Interviewer: What is the target, and where is the site?

Designer: It is a DUF2867 domain-containing protein from Actinomycetes, possibly a single domain. The site spans helices, strands and loops, mixing hydrophobic and acidic residues. Every structure and outcome here is computed, not measured.

Interviewer: The target sequence is: MTDVLGDFVPLPLGTERHELHIRQSPESVWTALTTLSPGELSTVRLLMGVRTLLARPGTGFTAEAPSILDTMADRGWFELANEPHRHVVLGSISQFWRLRPEEWRRKCTPEQFRDYDEPGFAKSASVFELIPTANGTLLRTETRVTAATAATRRKMLTYWRLIRPFSGAIRRVMLRAVARKAATLS

The starting nanobody, numbered sequentially along its chain, is: QVQLQESGGGLVQAGGSLRLSCTTSGFIFNLYTISWFRQAPGEEREFVGAISPGNGKTDYADSVKGRFTISRDNAKNTFYLQMNSLKTEDTAVYYCAAKTSVLLRNREPEDFEYWGQGTQVTVSS

Here is the predicted structure of the unmutated complex.
Amino acid sequence: MTDVLGDFVPLPLGTERHELHIRQSPESVWTALTTLSPGELSTVRLLMGVRTLLARPGTGFTAEAPSILDTMADRGWFELANEPHRHVVLGSISQFWRLRPEEWRRKCTPEQFRDYDEPGFAKSASVFELIPTANGTLLRTETRVTAATAATRRKMLTYWRLIRPFSGAIRRVMLRAVARKAATLS
Amino acid sequence: QVQLQESGGGLVQAGGSLRLSCTTSGFIFNLYTISWFRQAPGEEREFVGAISPGNGKTDYADSVKGRFTISRDNAKNTFYLQMNSLKTEDTAVYYCAAKTSVLLRNREPEDFEYWGQGTQVTVSS
Repeated sequence: MTDVLGDFVPLPLGTERHELHIRQSPESVWTALTTLSPGELSTVRLLMGVRTLLARPGTGFTAEAPSILDTMADRGWFELANEPHRHVVLGSISQFWRLRPEEWRRKCTPEQFRDYDEPGFAKSASVFELIPTANGTLLRTETRVTAATAATRRKMLTYWRLIRPFSGAIRRVMLRAVARKAATLS
Repeated sequence: QVQLQESGGGLVQAGGSLRLSCTTSGFIFNLYTISWFRQAPGEEREFVGAISPGNGKTDYADSVKGRFTISRDNAKNTFYLQMNSLKTEDTAVYYCAAKTSVLLRNREPEDFEYWGQGTQVTVSS
């Protein structure tokens, strides 16, 4: 199995992994993943809404996104790789540990992302990967984070350790919602 | 190679209707987000609407909501923009654009990889 995130964050300082076997085809799972709306995940919307209330005006969740992936894009994630029915990789360059971040919502090419090493920011990459199985599809997600300087790493890792159970809960809820939606599409 | 070709433009009276077609050639029809943009003389390209791959969910600019409808015909590899209740301010070159991105909300022209040549729509009073 190819390490898709290895090209983007080869030496991560933090990782988070989740997976769920889904009894539907990769095509159905892909459609469910890419069309799952925030309204179908009211728990996730509530949790994201709390963080938004603490953020700067104009940087928060101001309109319903057409999909969960678009919600991530609204929060500064951008597409790094896309192989339909196989995987998608989103990247972020941010200060996610700050309550009022100076968010950097610039689109990066994959090359610019790979080369990014500016101090004061964390570099994150997240993949959704579909692996065909005999009875369906294994849907995997992994997020890797890194930072260039020791000061930034400490801030990033302190925050990461605090929010990790919450982040993990969101990811598990999302994977289960993808499974439910894929079942209605087949 | 994904290729896009618009057709159906022309001259129409205010209050009239027109249907634009975007014929696609490419191997994987339902993997692309298809969007319509328009550009009036001296202005930047403006988002009109989009249709998502898979379930066909649509999104529209406020200025055309309720008047324009995007649809698709998978058998013909064709997308449509039905324009009703046309106004003189709808006069523009209309473009069909496509991208492979998983993102459904895409109102910015720079997000799109493939573009058609454009078709002129002129609405007279």

How do they meet?

Designer: Mostly through the binder's CDR3 loop. Its Val102 rests against target Trp30, Thr34, Leu69 and Val88, while its Arg105 forms a salt bridge with target Asp74.

Interviewer: Is the binder variant Leu31Asp/Asn55Asp/Thr100Leu predicted to bind more strongly?

Designer: Yes, it appears much stronger and becomes the best design so far. In CDR3, Leu100 trades a backbone hydrogen bond to target Asn82 for packing against Asn82 and Pro84. Asp31 in CDR1 and Asp55 in CDR2 still touch target Pro84 and Thr35, respectively. Leucine may suit the nonpolar proline ring, but no mutation earns separate credit.

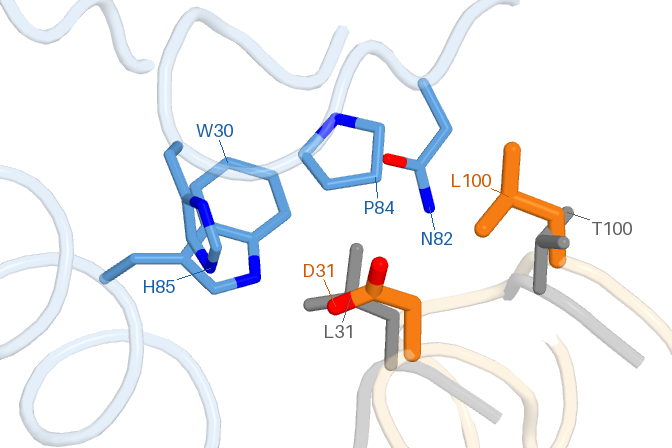
Thr100Leu and Leu31Asp, old side chains gray and new orange, with target Asn82, Pro84 and His85 in blue. In every panel, a dashed line is a polar contact in that particular model; only those that persist from model to model count as bonds in the text.

Interviewer: Briefly: Gly54Tyr/Leu104Tyr/Asn106Phe and binding?

Designer: Predicted to impair it greatly. Previously, Gly54 in CDR2 grazes target Thr31 and Thr35, Leu104 meets target Pro66 and Asp70, and Asn106 brushes target Lys107. With three new aromatic rings, the binder cannot be placed reliably, leaving the cause unclear.

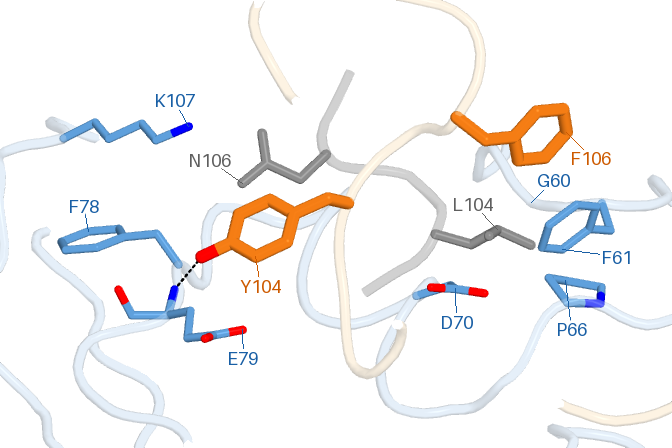
Leu104Tyr and Asn106Phe with target Pro66, Asp70 and Glu79.

Interviewer: Could Leu100Asn/Leu103Ser weaken the interaction?

Designer: Yes, a large loss is expected, with no dependable placement. Both leucines make packing contacts, Leu103 with target Leu69, Asp70 and Ala73. Polar replacements probably cover those surfaces poorly.

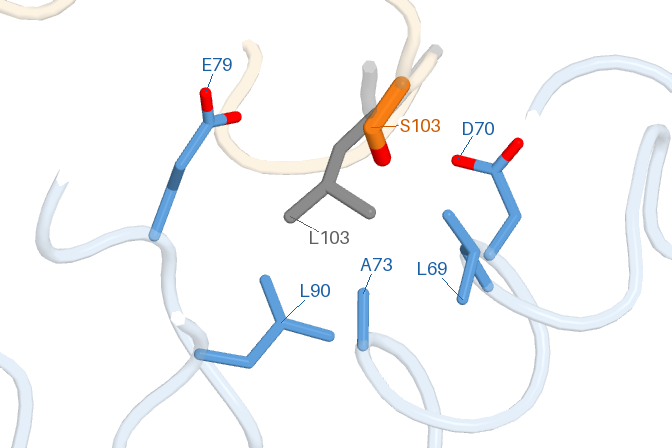
Leu103Ser, overlaid on the earlier pose, with target Leu69, Asp70 and Ala73.

Interviewer: Is Gly54Trp/Leu100Arg/Leu104Tyr predicted to bind more strongly?

Designer: No, it appears far weaker, and its orientation is uncertain. Bulk near target Thr31 and Thr35, or charge replacing leucine against target Pro84, could be responsible.

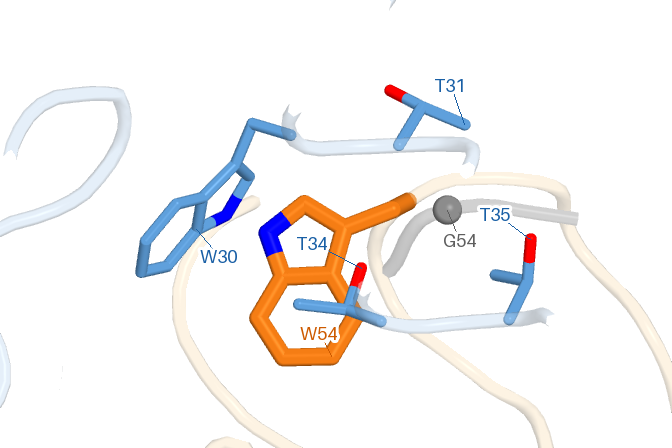
Gly54Trp with target Trp30, Thr31 and Thr35.

Interviewer: And Gly54Tyr/Leu104Tyr?

Designer: That improves predicted binding, and both carry forward. Tyr54 reaches target Trp30, adding packing and a hydrogen bond. Tyr104 preserves leucine's contact with target Pro66 and backbone hydrogen bond to Asp70. Binder Asp31 gains a hydrogen bond to target His85, although binder Arg105 loses some contacts with target Asp70 and Asp74. Only Asn106Phe separates this from the second round, implicating it in that loss.

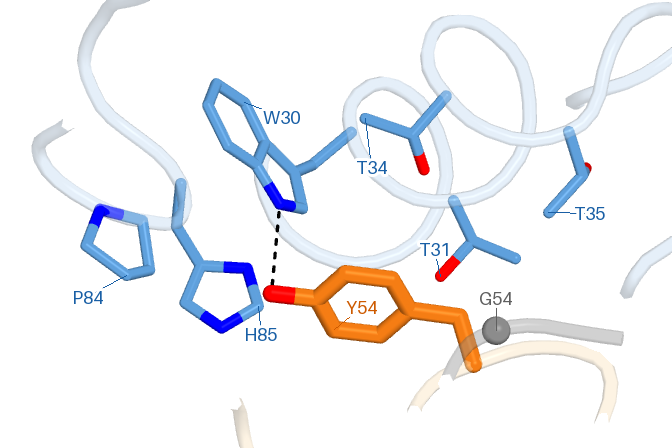
Gly54Tyr with target Trp30, Thr31 and Thr35.

Interviewer: Could Asn30Ser/Lys57Arg weaken the interaction?

Designer: Yes, it is predicted to. Binder position 30, in CDR1, makes no lasting contact either way. In CDR2, Lys57 hydrogen-bonds to target Pro66's backbone; arginine switches to those of Thr35 and Ala65, near target Lys181, which may repel it. The bond from binder Asp31 to target His85 also disappears.

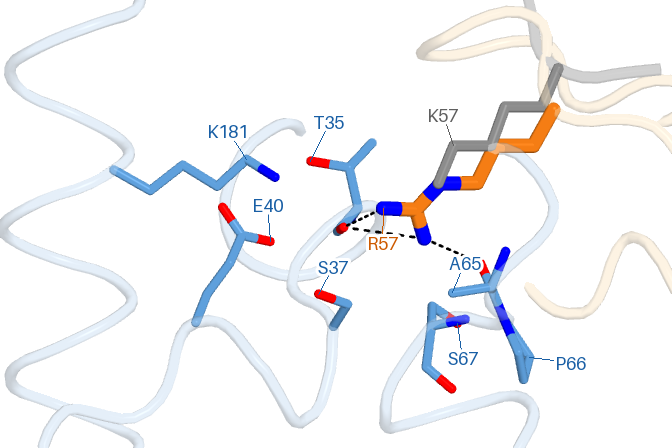
Lys57Arg with target Thr35, Ala65, Pro66 and Lys181.

Interviewer: Is Lys57Arg/Glu108Asp predicted to bind more strongly?

Designer: No, it appears weaker. Arg57 again switches partners, and binder Tyr104 loses its packing against target Pro66. A new salt bridge from Asp108 in CDR3 to target Lys107 doesn't compensate. Arginine is the common suspect, though neither round isolates it.

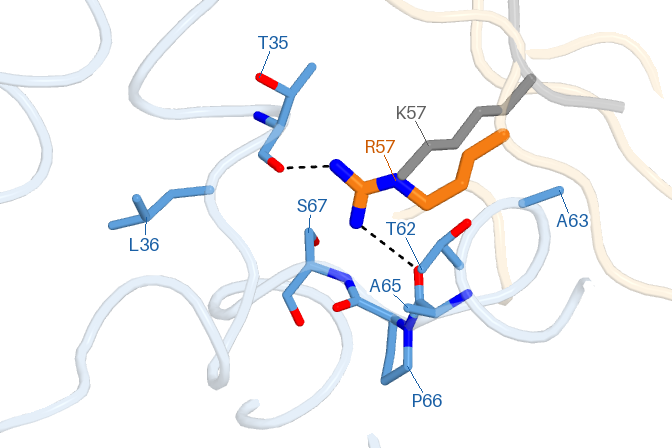
Lys57Arg with target Thr35, Ala65 and Ser67.

Interviewer: Briefly: Ile34Met and binding?

Designer: A predicted improvement, so it joins the best design so far. Neither side chain at this CDR1 position steadily touches the target, but binder Arg105 regains its backbone hydrogen bond to target Asp70. Methionine may adjust the loops through internal packing.

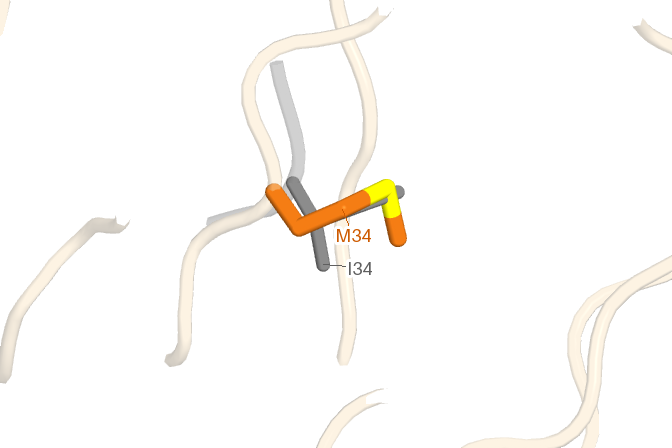
Ile34Met, with no target residue close enough to draw.

Interviewer: Could Tyr54Trp weaken the interaction?

Designer: Yes, the modelled loss is large, with no reliable placement. Tryptophan is larger and lacks tyrosine's hydroxyl, so it may not reproduce the packing and hydrogen bond with target Trp30.

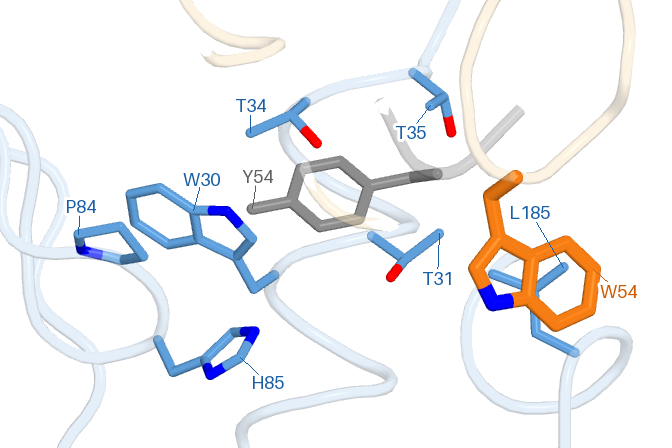
Tyr54Trp with target Trp30, Thr31 and His85.

Interviewer: Is Asn106Phe predicted to bind more strongly?

Designer: No, it appears far weaker. Asn106 has no steady contact here, while phenylalanine grazes target Glu79. Binder Val102 loses its backbone hydrogen bond to that glutamate, and binder Asp31 its bond to target His85. The ring may disturb how CDR3 sits, consistent with the second round.

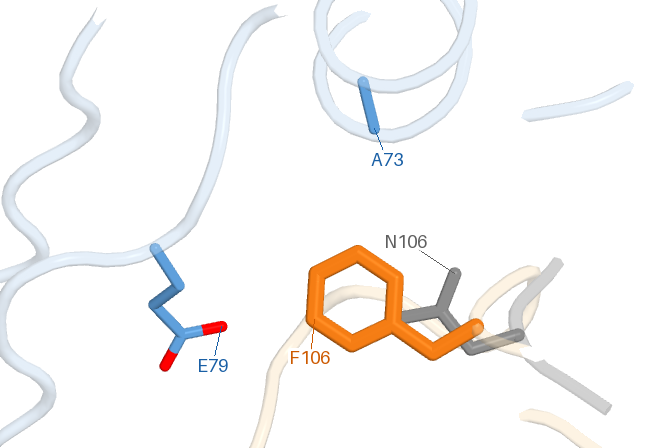
Asn106Phe with target Ala73 and Glu79.

Interviewer: What about Tyr54Arg/Leu103Ser/Arg105Lys?

Designer: It sharply impairs predicted binding, leaving the pose unresolved. It replaces the ring against target Trp30, the leucine against target Leu69 and Ala73, and the arginine paired with target Asp74. Any of these could matter.

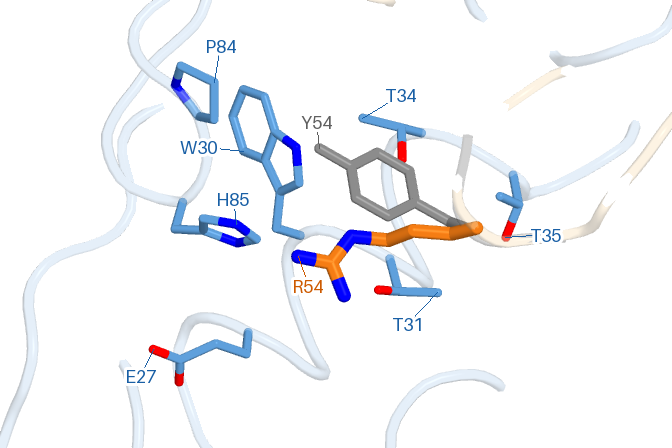
Tyr54Arg, overlaid on the earlier pose, with target Glu27 and Trp30.

Interviewer: Could Thr33Ile weaken the interaction?

Designer: Yes, weaker binding is expected. Neither residue at this CDR1 position holds a target contact, so the contacts don't explain it.

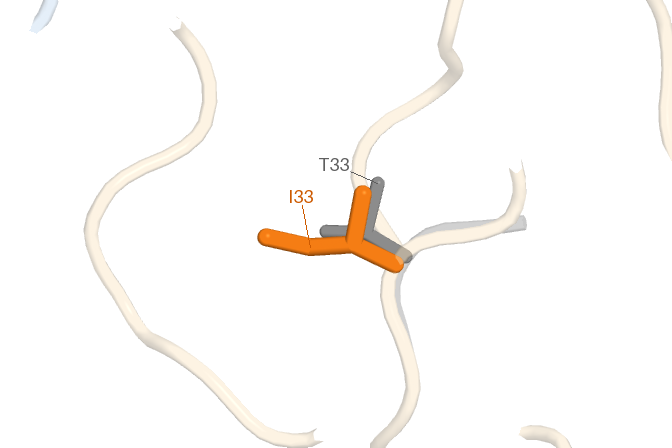
Thr33Ile, with no target residue near enough to show.

Interviewer: Is Tyr54Ile predicted to bind more strongly?

Designer: No, it appears much weaker. Isoleucine lies against target Thr31 and Thr35 instead of Trp30, and binder Asp31 loses its bond to target His85. A shorter side chain that cannot hydrogen-bond seems a poor substitute.

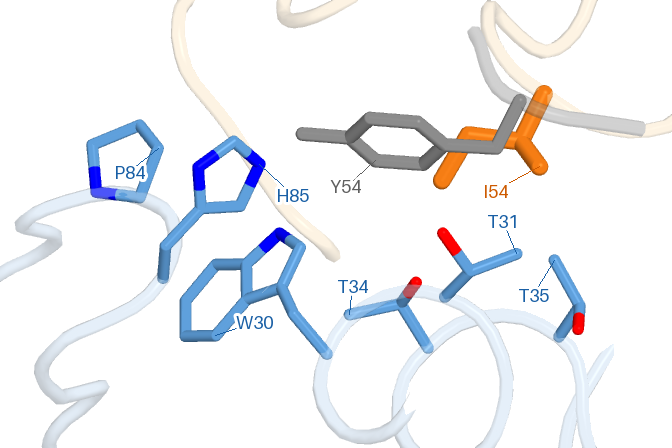
Tyr54Ile with target Trp30, Thr31 and Thr35.

Interviewer: Briefly: Ser101Asn and binding?

Designer: Predicted to impair it severely. This CDR3 position keeps its hydrogen bond to target Glu79 and adds packing, but neighbouring Val102 loses its backbone bond there. Binder Asp31 also loses its bond to target His85. The longer side chain may displace the loop.

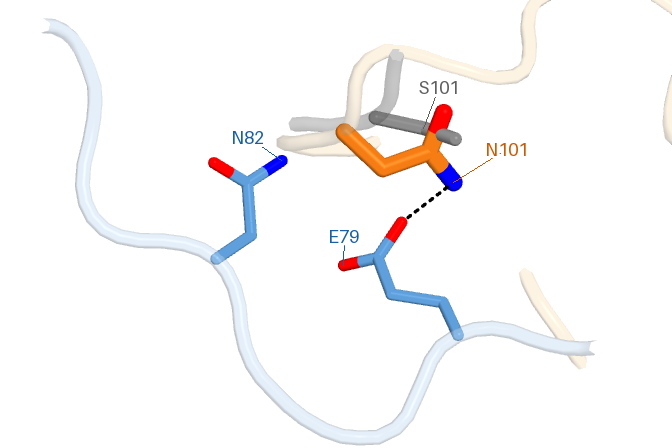
Ser101Asn with target Glu79 and Asn82.

Interviewer: Could Asp55Gln/Val102Phe weaken the interaction?

Designer: Yes, computed binding falls steeply, without a trustworthy pose. Phenylalanine may overfill valine's space among target Trp30, Thr34, Leu69 and Val88, though changing Asp55 beside target Thr35 could contribute.

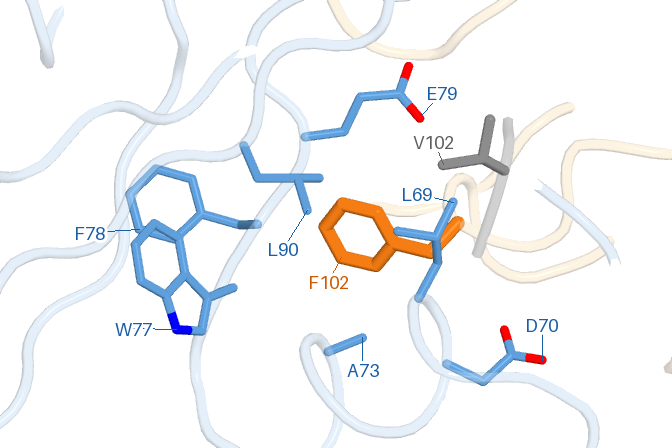
Val102Phe with target Leu69, Ala73 and Glu79.

Interviewer: Is Tyr54Arg/Leu100Thr/Leu103Glu predicted to bind more strongly?

Designer: No, it appears far weaker and has no settled placement. Side chains that lie against target Trp30, Pro84 and Leu69 become charged or more polar, probably a mismatch for those largely nonpolar surfaces.

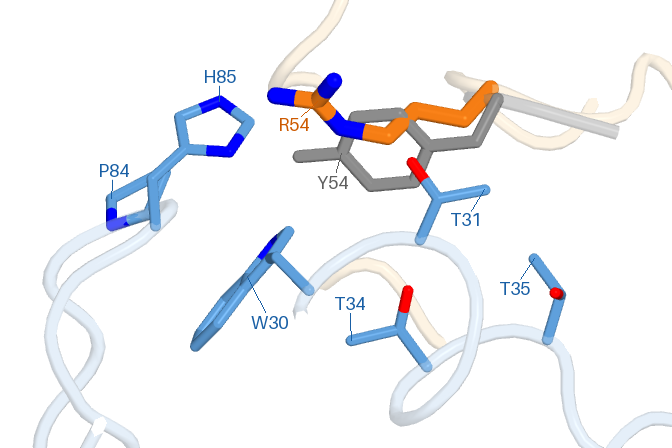
Tyr54Arg, overlaid on the earlier pose, with target Trp30 and Pro84.

Interviewer: Which design is best overall?

Designer: Leu31Asp/Ile34Met/Gly54Tyr/Asn55Asp/Thr100Leu/Leu104Tyr, predicted to bind far better than the start, with a confidently modelled interface: QVQLQESGGGLVQAGGSLRLSCTTSGFIFNDYTMSWFRQAPGEEREFVGAISPYDGKTDYADSVKGRFTISRDNAKNTFYLQMNSLKTEDTAVYYCAAKLSVLYRNREPEDFEYWGQGTQVTVSS

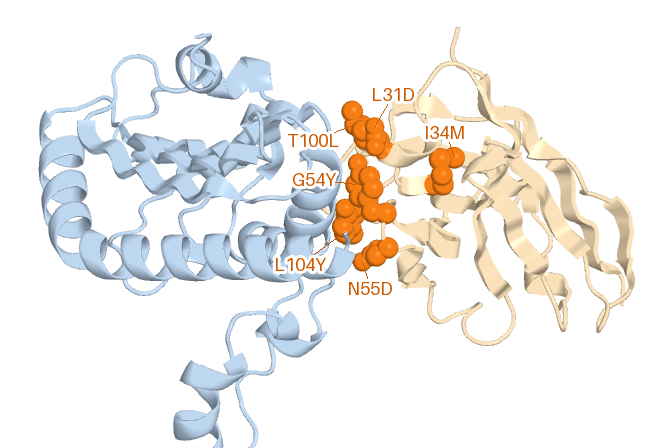
The final complex, target pale blue and binder pale orange, with changed side chains as orange spheres.

Interviewer: What does this target want from a binder?

Designer: The predictions favor a hydrophobic CDR3 centre: compact Val102 among target Trp30, Thr34, Leu69 and Val88, Leu103 against target Leu69 and Ala73, and Leu100 and Tyr104 against target Pro84 and Pro66, respectively. In CDR2, they favor Tyr54, which both packs against and hydrogen-bonds to target Trp30.

Polar contacts complete the interface: small Ser101 with target Glu79, Arg105 with target Asp70 and Asp74, Asp31 with target His85, and Lys57 with target Pro66's backbone. Away from direct contact, binder Met34 and Thr33 are preferred over isoleucine.

The predictions argue against tryptophan or isoleucine at binder position 54, asparagine at 101 and phenylalanine at 106. Polar replacements at 100 and 103, phenylalanine at 102 and arginine at 54 or 57 also look unfavorable, though that evidence comes only from combined mutations.